# Nanobody substitutions against an Oscillatoriales protein

The target is a putative restriction endonuclease domain-containing protein from Oscillatoriales.

Target sequence: MSLHFARLKTIEKRQQYEQRGIREYWIVDPQARVVMLMVLVNGSYQATEFTGNQQIISRTFPELKLTAEQVLEAA

Starting nanobody, numbered sequentially along the chain: QVQLVESGGGLVQAGGSLRLSCAASGSIFTVLLMGWYRQAPGKERELVAAITSEGIEIYADSVKGRFTISRDNAKNTVYLQMNSLKPEDTAVYYCNFGILQYEGDEDVVQYYWGKGTPVTVSS

Modelled complex:
Amino acid sequence: MSLHFARLKTIEKRQQYEQRGIREYWIVDPQARVVMLMVLVNGSYQATEFTGNQQIISRTFPELKLTAEQVLEAA
Amino acid sequence: QVQLVESGGGLVQAGGSLRLSCAASGSIFTVLLMGWYRQAPGKERELVAAITSEGIEIYADSVKGRFTISRDNAKNTVYLQMNSLKPEDTAVYYCNFGILQYEGDEDVVQYYWGKGTPVTVSS
Repeated sequence: MSLHFARLKTIEKRQQYEQRGIREYWIVDPQARVVMLMVLVNGSYQATEFTGNQQIISRTFPELKLTAEQVLEAA
Repeated sequence: QVQLVESGGGLVQAGGSLRLSCAASGSIFTVLLMGWYRQAPGKERELVAAITSEGIEIYADSVKGRFTISRDNAKNTVYLQMNSLKPEDTAVYYCNFGILQYEGDEDVVQYYWGKGTPVTVSS
């Protein structure tokens, strides 16, 4: 039930952010243990998934040395 | 509602120093990323320096050795110490925070920008 509502709200948020032209935002999912970077490319978001010790690749802050696990632990 | 407030800009002679500050206030949040951008007239906004929640510092090549970034996590404040200033450092400086927030039942990292603080370095 709550996972279903979370997916619907994520879709609505993406549509709002597309309308506003937000170039990059992150979705942090502690249950799935995933960090998703949403990057606006040609009017739609391209999602990149990071898990575990994978380092986040961000266009806003290049050369971060911040892992998905570190973000999830901060959540 | 998160608000970023910069301070410390101004007019300074070449070779001089300035210290910029930017503090976040508002709702309960976790600041993962803090940074400084600058924009000179007619140019694109460029990253100057950034610091992660783990303390990793990143600098643009043009400021390495002259600028030092630091953060005070208890105050949600970032600092930029600018030494050996040059006329080409003249710009409006903006702080930028990457903040983890809870919107509904989802955790999202969004970027927030300050209004900017002007820095003029005269020769």

All structures and effects on binding here come from computational prediction, not measurement.

## Leucine 100 to histidine, valine 109 to methionine

Predicted binding after these two CDR3 substitutions is far weaker. Originally, Leu100 rests against the target's Val28 and Ala75, while Val109 lies along target Trp26, hydrogen bonded backbone to backbone. The mutant cannot be placed reliably. Histidine is more polar and methionine less suited to a strand, but either could be responsible. Both are dropped.

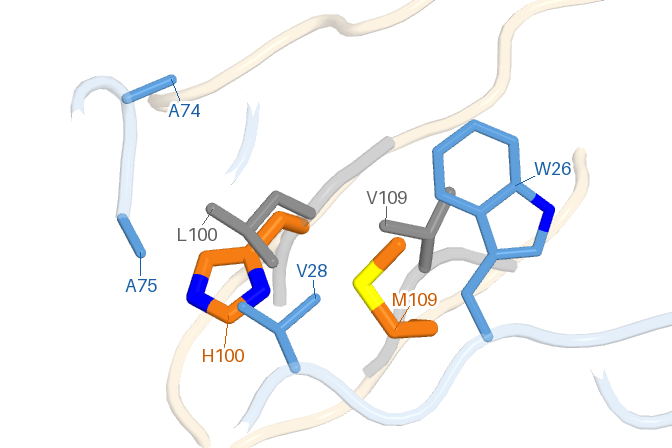
His100 and Met109 overlaid on the earlier pose near target Trp26, Val28 and Ala75, with old side chains gray, new ones orange and target residues blue. Throughout, dashed lines are the polar contacts of just the one model drawn; the text counts only contacts that most of the models share.

## Leucine 33 to tryptophan, serine 53 to aspartate

If these substitutions are made, binding is likely to be poorer. Leu33 in CDR1 meets the target's Trp26, Phe61 and Leu64; tryptophan keeps only Leu64, perhaps being too bulky for this hydrophobic patch. Position 53 in CDR2 merely grazes the target either way, though its share is untested. The starting sequence remains the working design.

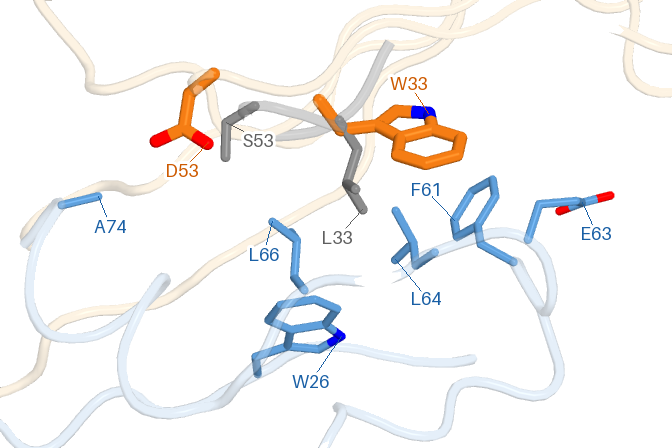
Leucine 33 to tryptophan and serine 53 to aspartate, with target Trp26, Phe61, Leu64 and Leu66.

## Glutamate 54 to leucine, tyrosine 111 to aspartate

The computed verdict on this pair is greatly reduced binding. Glu54 in CDR2 leans on target Gln70. Tyr111 in CDR3 hydrogen bonds to target Glu24, Trp26 and Ser58, and contacts Thr60 and Phe61. No dependable complex emerges. Swapping a ring for a carboxylate beside Glu24 looks costly, although Leu54 may contribute. Neither is kept.

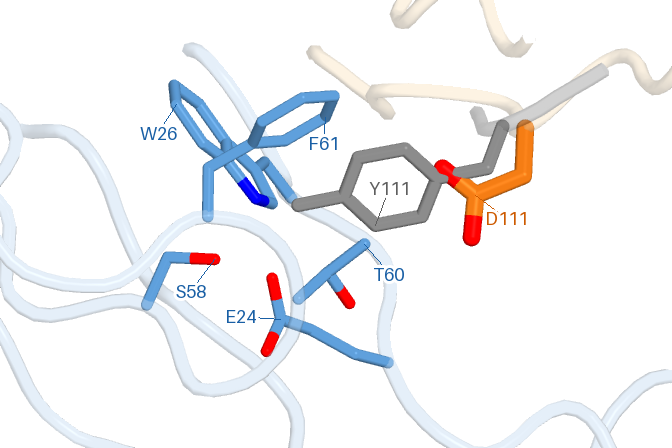
Tyrosine 111 to aspartate, overlaid on the earlier pose among target Glu24, Trp26 and Phe61.

## Glycine 104 to aspartate

The Asp104 mutant is predicted to outperform the working design. Glycine at this CDR3 position has no consistent contact, whereas aspartate forms a salt bridge with Lys13 on a target helix. The binder's Glu103 also gains a hydrogen bond to target Tyr17. Negative charge plausibly suits this lysine-bearing surface, and the mutant becomes the working design.

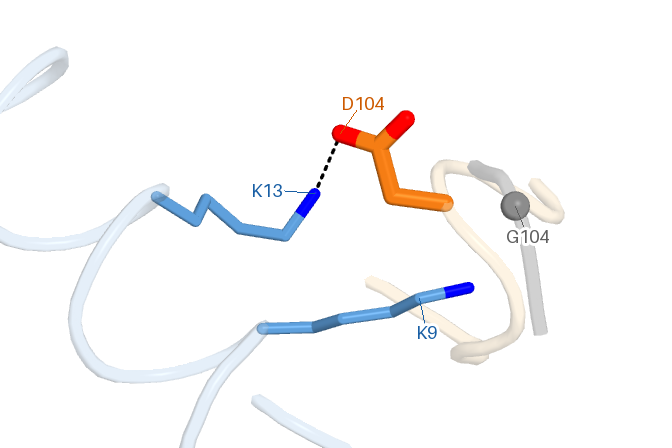
Glycine 104 to aspartate, with target Lys9 and Lys13.

## Valine 108 to asparagine

Should the binder carry Asn108, its affinity is expected to fall sharply. Val108 in CDR3 sits against the target's Lys13 and Tyr25; with asparagine, the binding mode becomes uncertain. Valine is nonpolar and favors an extended backbone, and asparagine offers neither property, which may unsettle the pairing with the target strand. Valine stays.

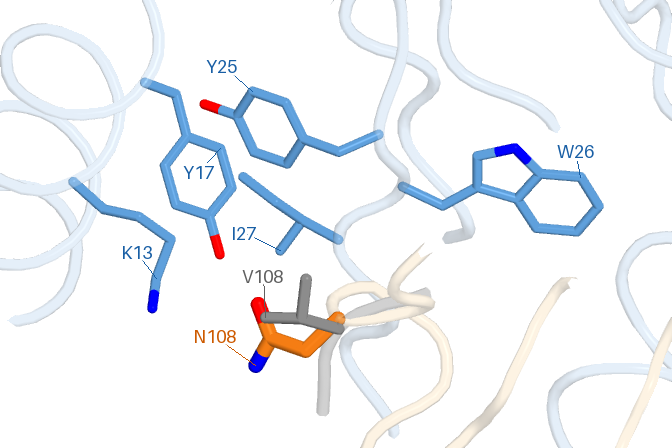
Valine 108 to asparagine, overlaid on the earlier pose near target Lys13 and Tyr25.

## Tyrosine 111 to lysine

Lys111 amounts to a large predicted setback. Lysine could in principle pair with target Glu24, yet no convincing complex forms. A flexible, charged chain probably cannot replace the tyrosine ring against target Thr60 and Phe61, so the working design keeps tyrosine.

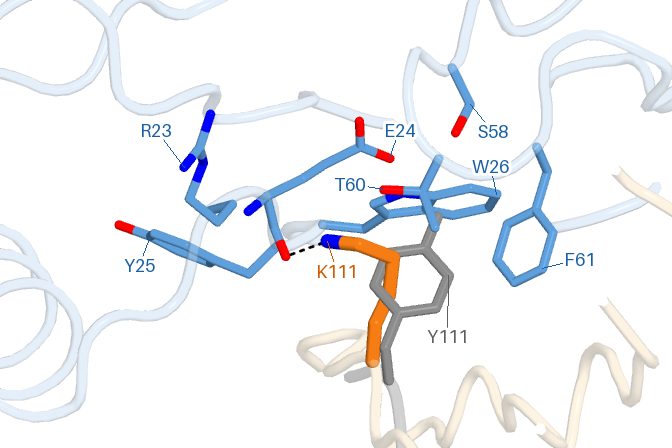
Tyrosine 111 to lysine, with target Glu24, Trp26, Thr60 and Phe61.

## Tyrosine 111 to asparagine

Modelled binding with Asn111 is much weaker, again without a trustworthy placement. Asparagine can hydrogen bond, but it is short and lacks a ring to cover target Phe61. Polar groups alone seem insufficient here, and the substitution is discarded.

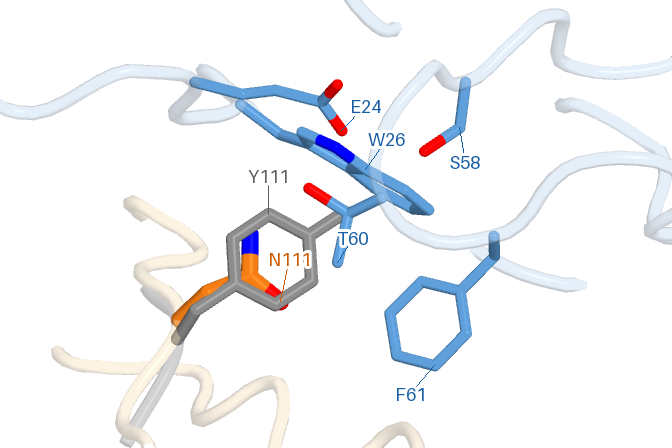
Tyrosine 111 to asparagine, with target Glu24, Trp26, Ser58 and Phe61.

## Glutamate 103 to tyrosine, glutamate 106 to proline

With both CDR3 substitutions, binding is likely to be far poorer. Glu103 forms a salt bridge with target Lys13 and a hydrogen bond to Tyr17, while Glu106 hydrogen bonds to target Thr10. The mutant finds no reliable position. Lost charge or proline's backbone constraint could explain this, and the pair cannot distinguish them. Both glutamates stay.

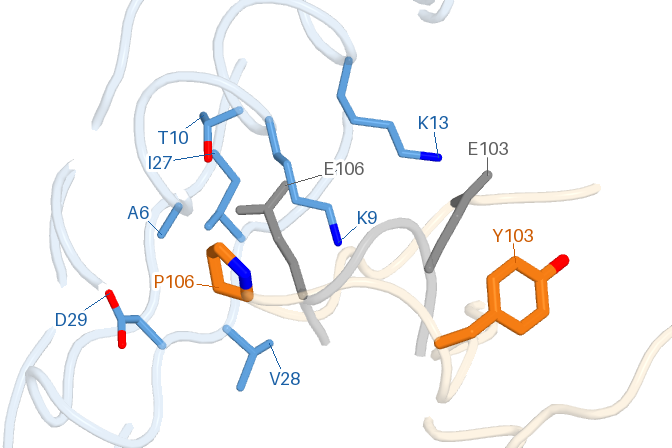
Glutamate 103 to tyrosine and glutamate 106 to proline, with target Lys9, Thr10 and Lys13.

## Glycine 35 to lysine, tyrosine 111 to glycine

The predicted verdict here is severely reduced binding, with no credible docking. Gly35 in CDR1 just brushes target Phe61, so lysine may crowd that spot, while Gly111 removes the ring beside the same residue. Either could disrupt the interface, and neither goes forward.

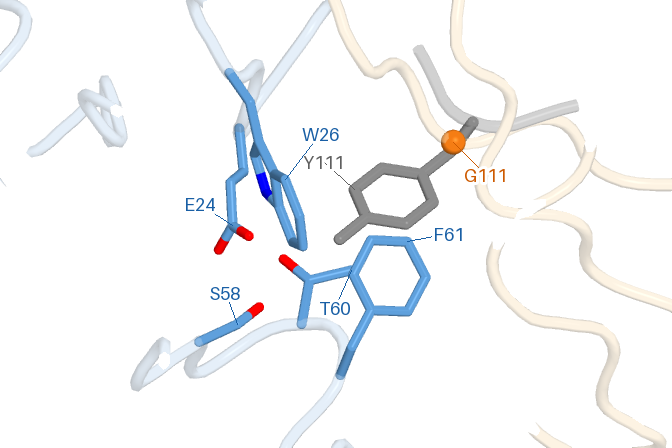
Tyrosine 111 to glycine, with target Glu24, Trp26, Thr60 and Phe61.

## Aspartate 107 to tyrosine

In the prediction, Tyr107 outperforms the working design. This CDR3 position keeps its backbone hydrogen bond and packing with target Val28, and the ring now reaches Pro30 and Ala75. The binder's Leu100 picks up target Ala74, although Glu103 loses its bond to target Tyr17. Broader nonpolar contact probably explains the gain, and Tyr107 is carried forward.

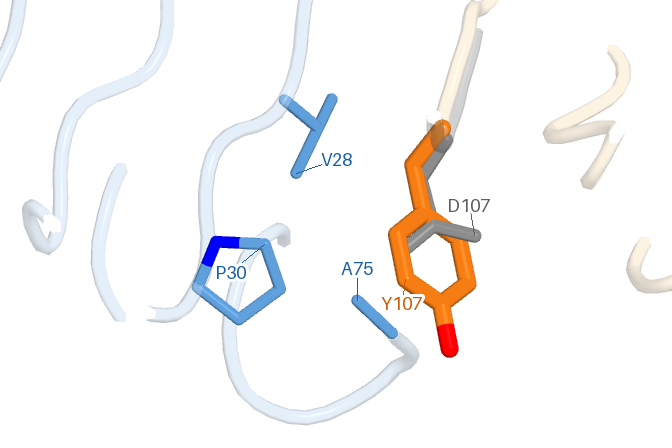
Aspartate 107 to tyrosine, with target Val28, Pro30 and Ala75.

## Tyrosine 107 to isoleucine

Should the binder carry Ile107, its predicted affinity falls. Isoleucine touches the same target residues as tyrosine, so its own contacts do not explain the drop. Elsewhere, the binder's Leu100 loses target Val28 and Glu103 regains target Tyr17. A flat ring may simply fit better, and tyrosine is retained.

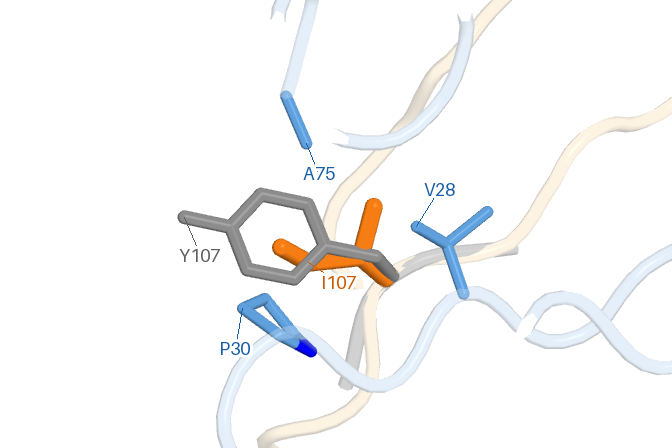
Tyrosine 107 to isoleucine, with target Val28, Pro30 and Ala75.

## Tyrosine 111 to tryptophan

Trp111 is a computed setback. It contacts target Trp26 and Phe61 but makes none of tyrosine's hydrogen bonds. The binder's Leu33 also loses those two aromatics, and framework Tyr37 loses its bond to the backbone of target Thr60. The larger ring appears to preserve docking while displacing its neighbors. It is not adopted.

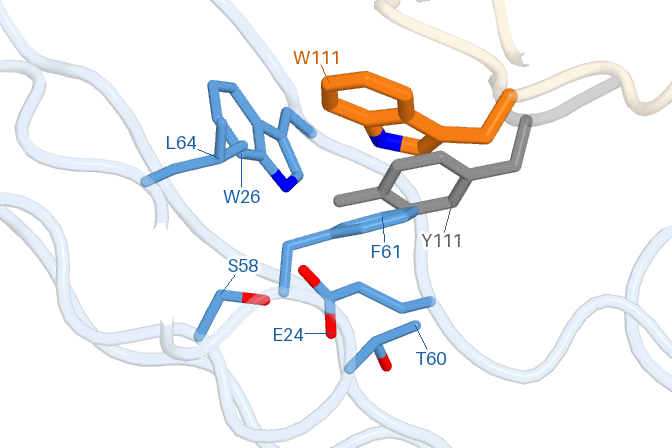
Tyrosine 111 to tryptophan, with target Glu24, Trp26, Thr60 and Phe61.

## Leucine 33 to isoleucine, tyrosine 111 to phenylalanine

Predicted binding after this pair is stronger. Ile33 retains target Trp26, Phe61 and Leu64 and adds Leu66. Phe111 gives up tyrosine's hydrogen bonds but sits against target Glu24, Trp26, Thr60 and Phe61, and the binder's Leu32 gains target Val71. Neither substitution can take sole credit, but the hydroxyl appears dispensable in this setting. Both enter the working design.

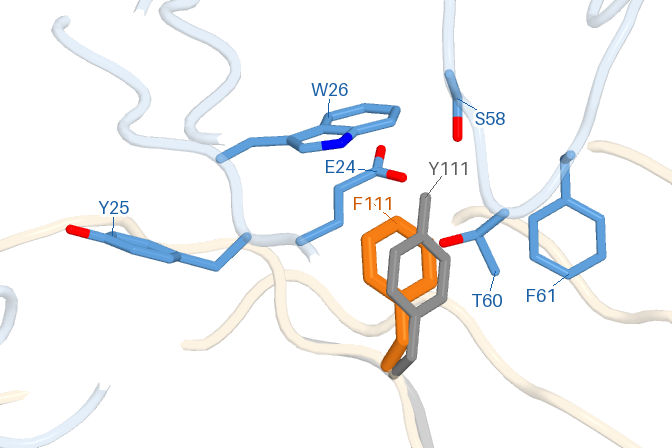
Tyrosine 111 to phenylalanine, with target Glu24, Trp26, Thr60 and Phe61.

## Isoleucine 33 to valine, aspartate 105 to asparagine

If these substitutions are made, binding is likely to be comparable. The shorter Val33 holds target Phe61 and Leu64 but loses Trp26 and Leu66, and Asn105 in CDR3 lets go of target Met1. Those contacts may be expendable, unless the two effects offset each other. The working design is unchanged.

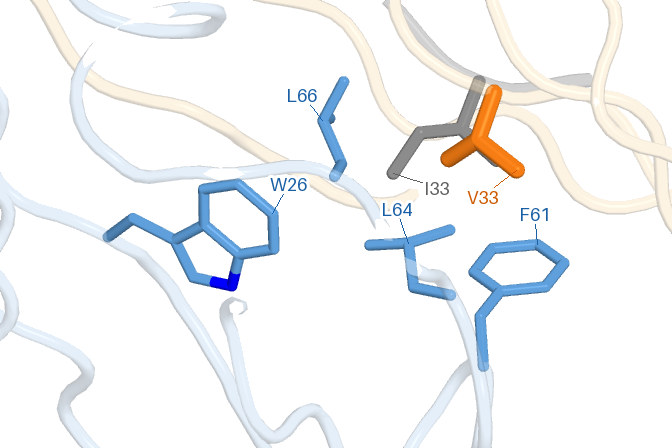
Isoleucine 33 to valine, with target Trp26, Phe61, Leu64 and Leu66.

## Glycine 35 to serine

The modelled verdict on Ser35 is reduced binding. Glycine skims target Phe61, whereas serine skims Leu64 and the binder shifts position. Its Ile33 loses both of those target residues, and new contacts from framework Leu47 to target Glu63 apparently do not compensate. Even a small side chain seems to crowd this spot, so glycine stays.

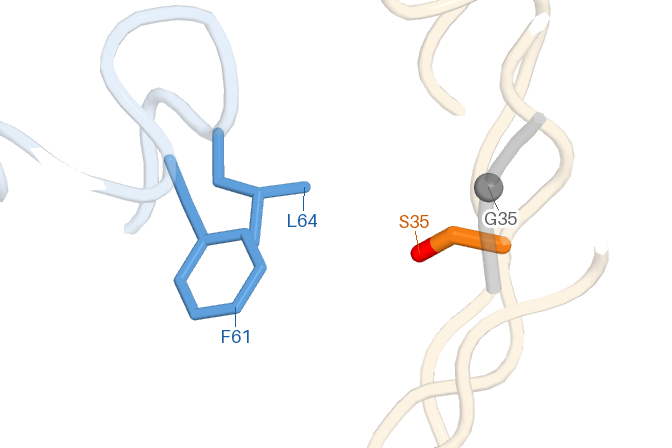
Glycine 35 to serine, with target Phe61 and Leu64.

## Phenylalanine 29 to alanine, isoleucine 56 to phenylalanine

This mutant roughly matches the working design in predicted binding. Phe29 in CDR1 has only a glancing contact with target Ala74, which alanine loses. Position 56 in CDR2 rests on target Lys65 with either side chain. Both sites look peripheral, and neither substitution is kept.

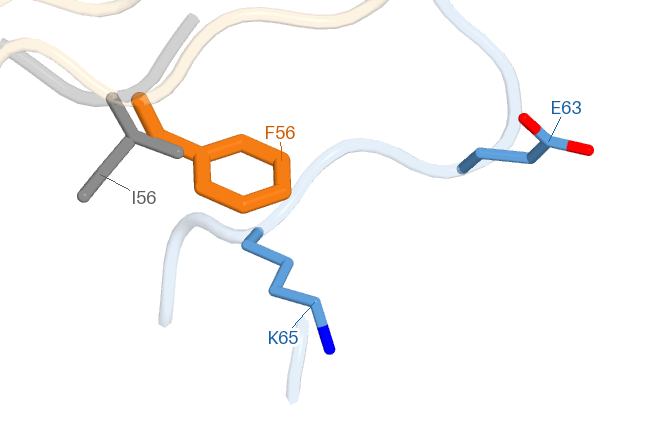
Isoleucine 56 to phenylalanine, with target Glu63 and Lys65.

## Leucine 32 to proline, threonine 52 to asparagine

Should the binder carry Pro32 and Asn52, its affinity is expected to hold about steady. In CDR2, Asn52 trades threonine's packing on target Leu64 for hydrogen bonds to the Leu64 and Lys65 backbone and contact with Leu66. In CDR1, Pro32 loses target Val71 and Ile33 loses target Trp26. Gains and losses may cancel, and the pair is set aside.

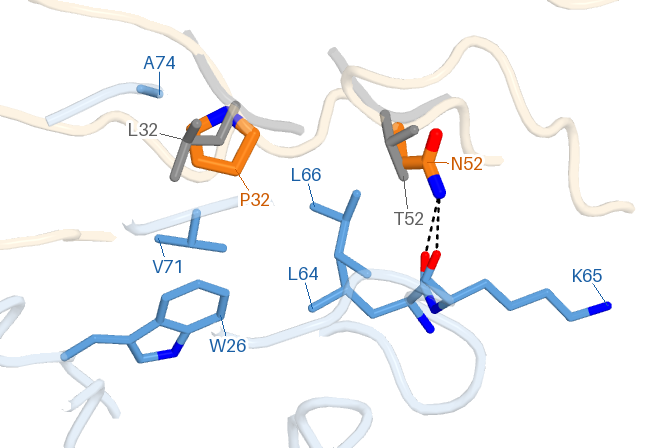
Threonine 52 to asparagine and leucine 32 to proline, with target Leu64, Lys65, Leu66 and Val71.

## Glutamate 106 to glutamine

Gln106 comes out as a neutral change in the prediction. The amide preserves glutamate's hydrogen bond to target Thr10, suggesting that charge is unnecessary for this contact. The working design keeps glutamate.

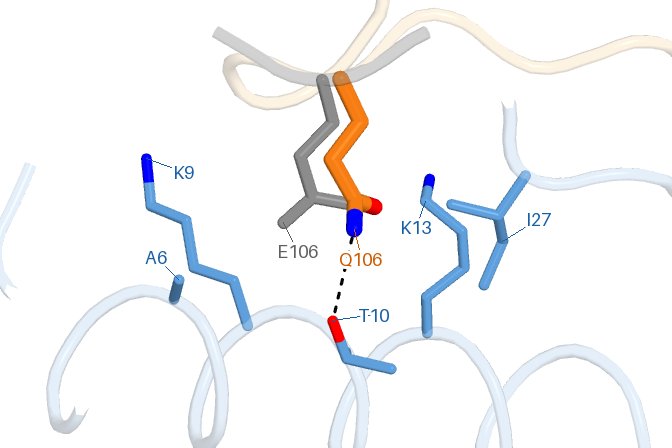
Glutamate 106 to glutamine, with target Lys9, Thr10 and Lys13.

## The final design and what the target wants

The best design carries leucine 33 to isoleucine, glycine 104 to aspartate, aspartate 107 to tyrosine and tyrosine 111 to phenylalanine. Its interface is confidently modelled, and it is predicted to bind far better than the start.

Final sequence: QVQLVESGGGLVQAGGSLRLSCAASGSIFTVLIMGWYRQAPGKERELVAAITSEGIEIYADSVKGRFTISRDNAKNTVYLQMNSLKPEDTAVYYCNFGILQYEDDEYVVQFYWGKGTPVTVSS

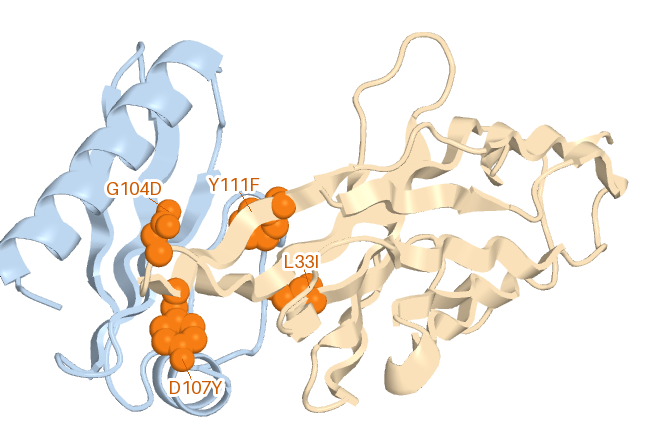
The final complex, with the target pale blue, the binder pale orange and side chains that differ from the start as orange spheres.

The predictions favor a CDR3 that runs along the target's strand, with binder positions 107 and 109 bonded to the backbone of target Val28 and Trp26. Tyrosine is preferred at 107, reaching target Pro30 and Ala75, and valine at 108, against target Lys13 and Tyr25. Leu100 and Val109 are worth keeping, though they were only changed together.

Around target Trp26, Phe61 and Leu64, the predictions favor nonpolar side chains of the right size: phenylalanine or tyrosine at binder position 111, a medium aliphatic residue such as isoleucine at 33, and glycine at 35.

Facing the target's Lys9, Thr10 and Lys13, they favor aspartate at binder position 104 and a hydrogen-bonding side chain at 106. Asp104 lies against Lys9 in the final model, so its earlier salt bridge to Lys13 should not be treated as fixed.

The changes to avoid, on these predictions, are charged or small polar residues at binder position 111, asparagine at 108, and extra bulk near target Phe61, whether serine at 35, tryptophan at 111 or, less certainly, tryptophan at 33.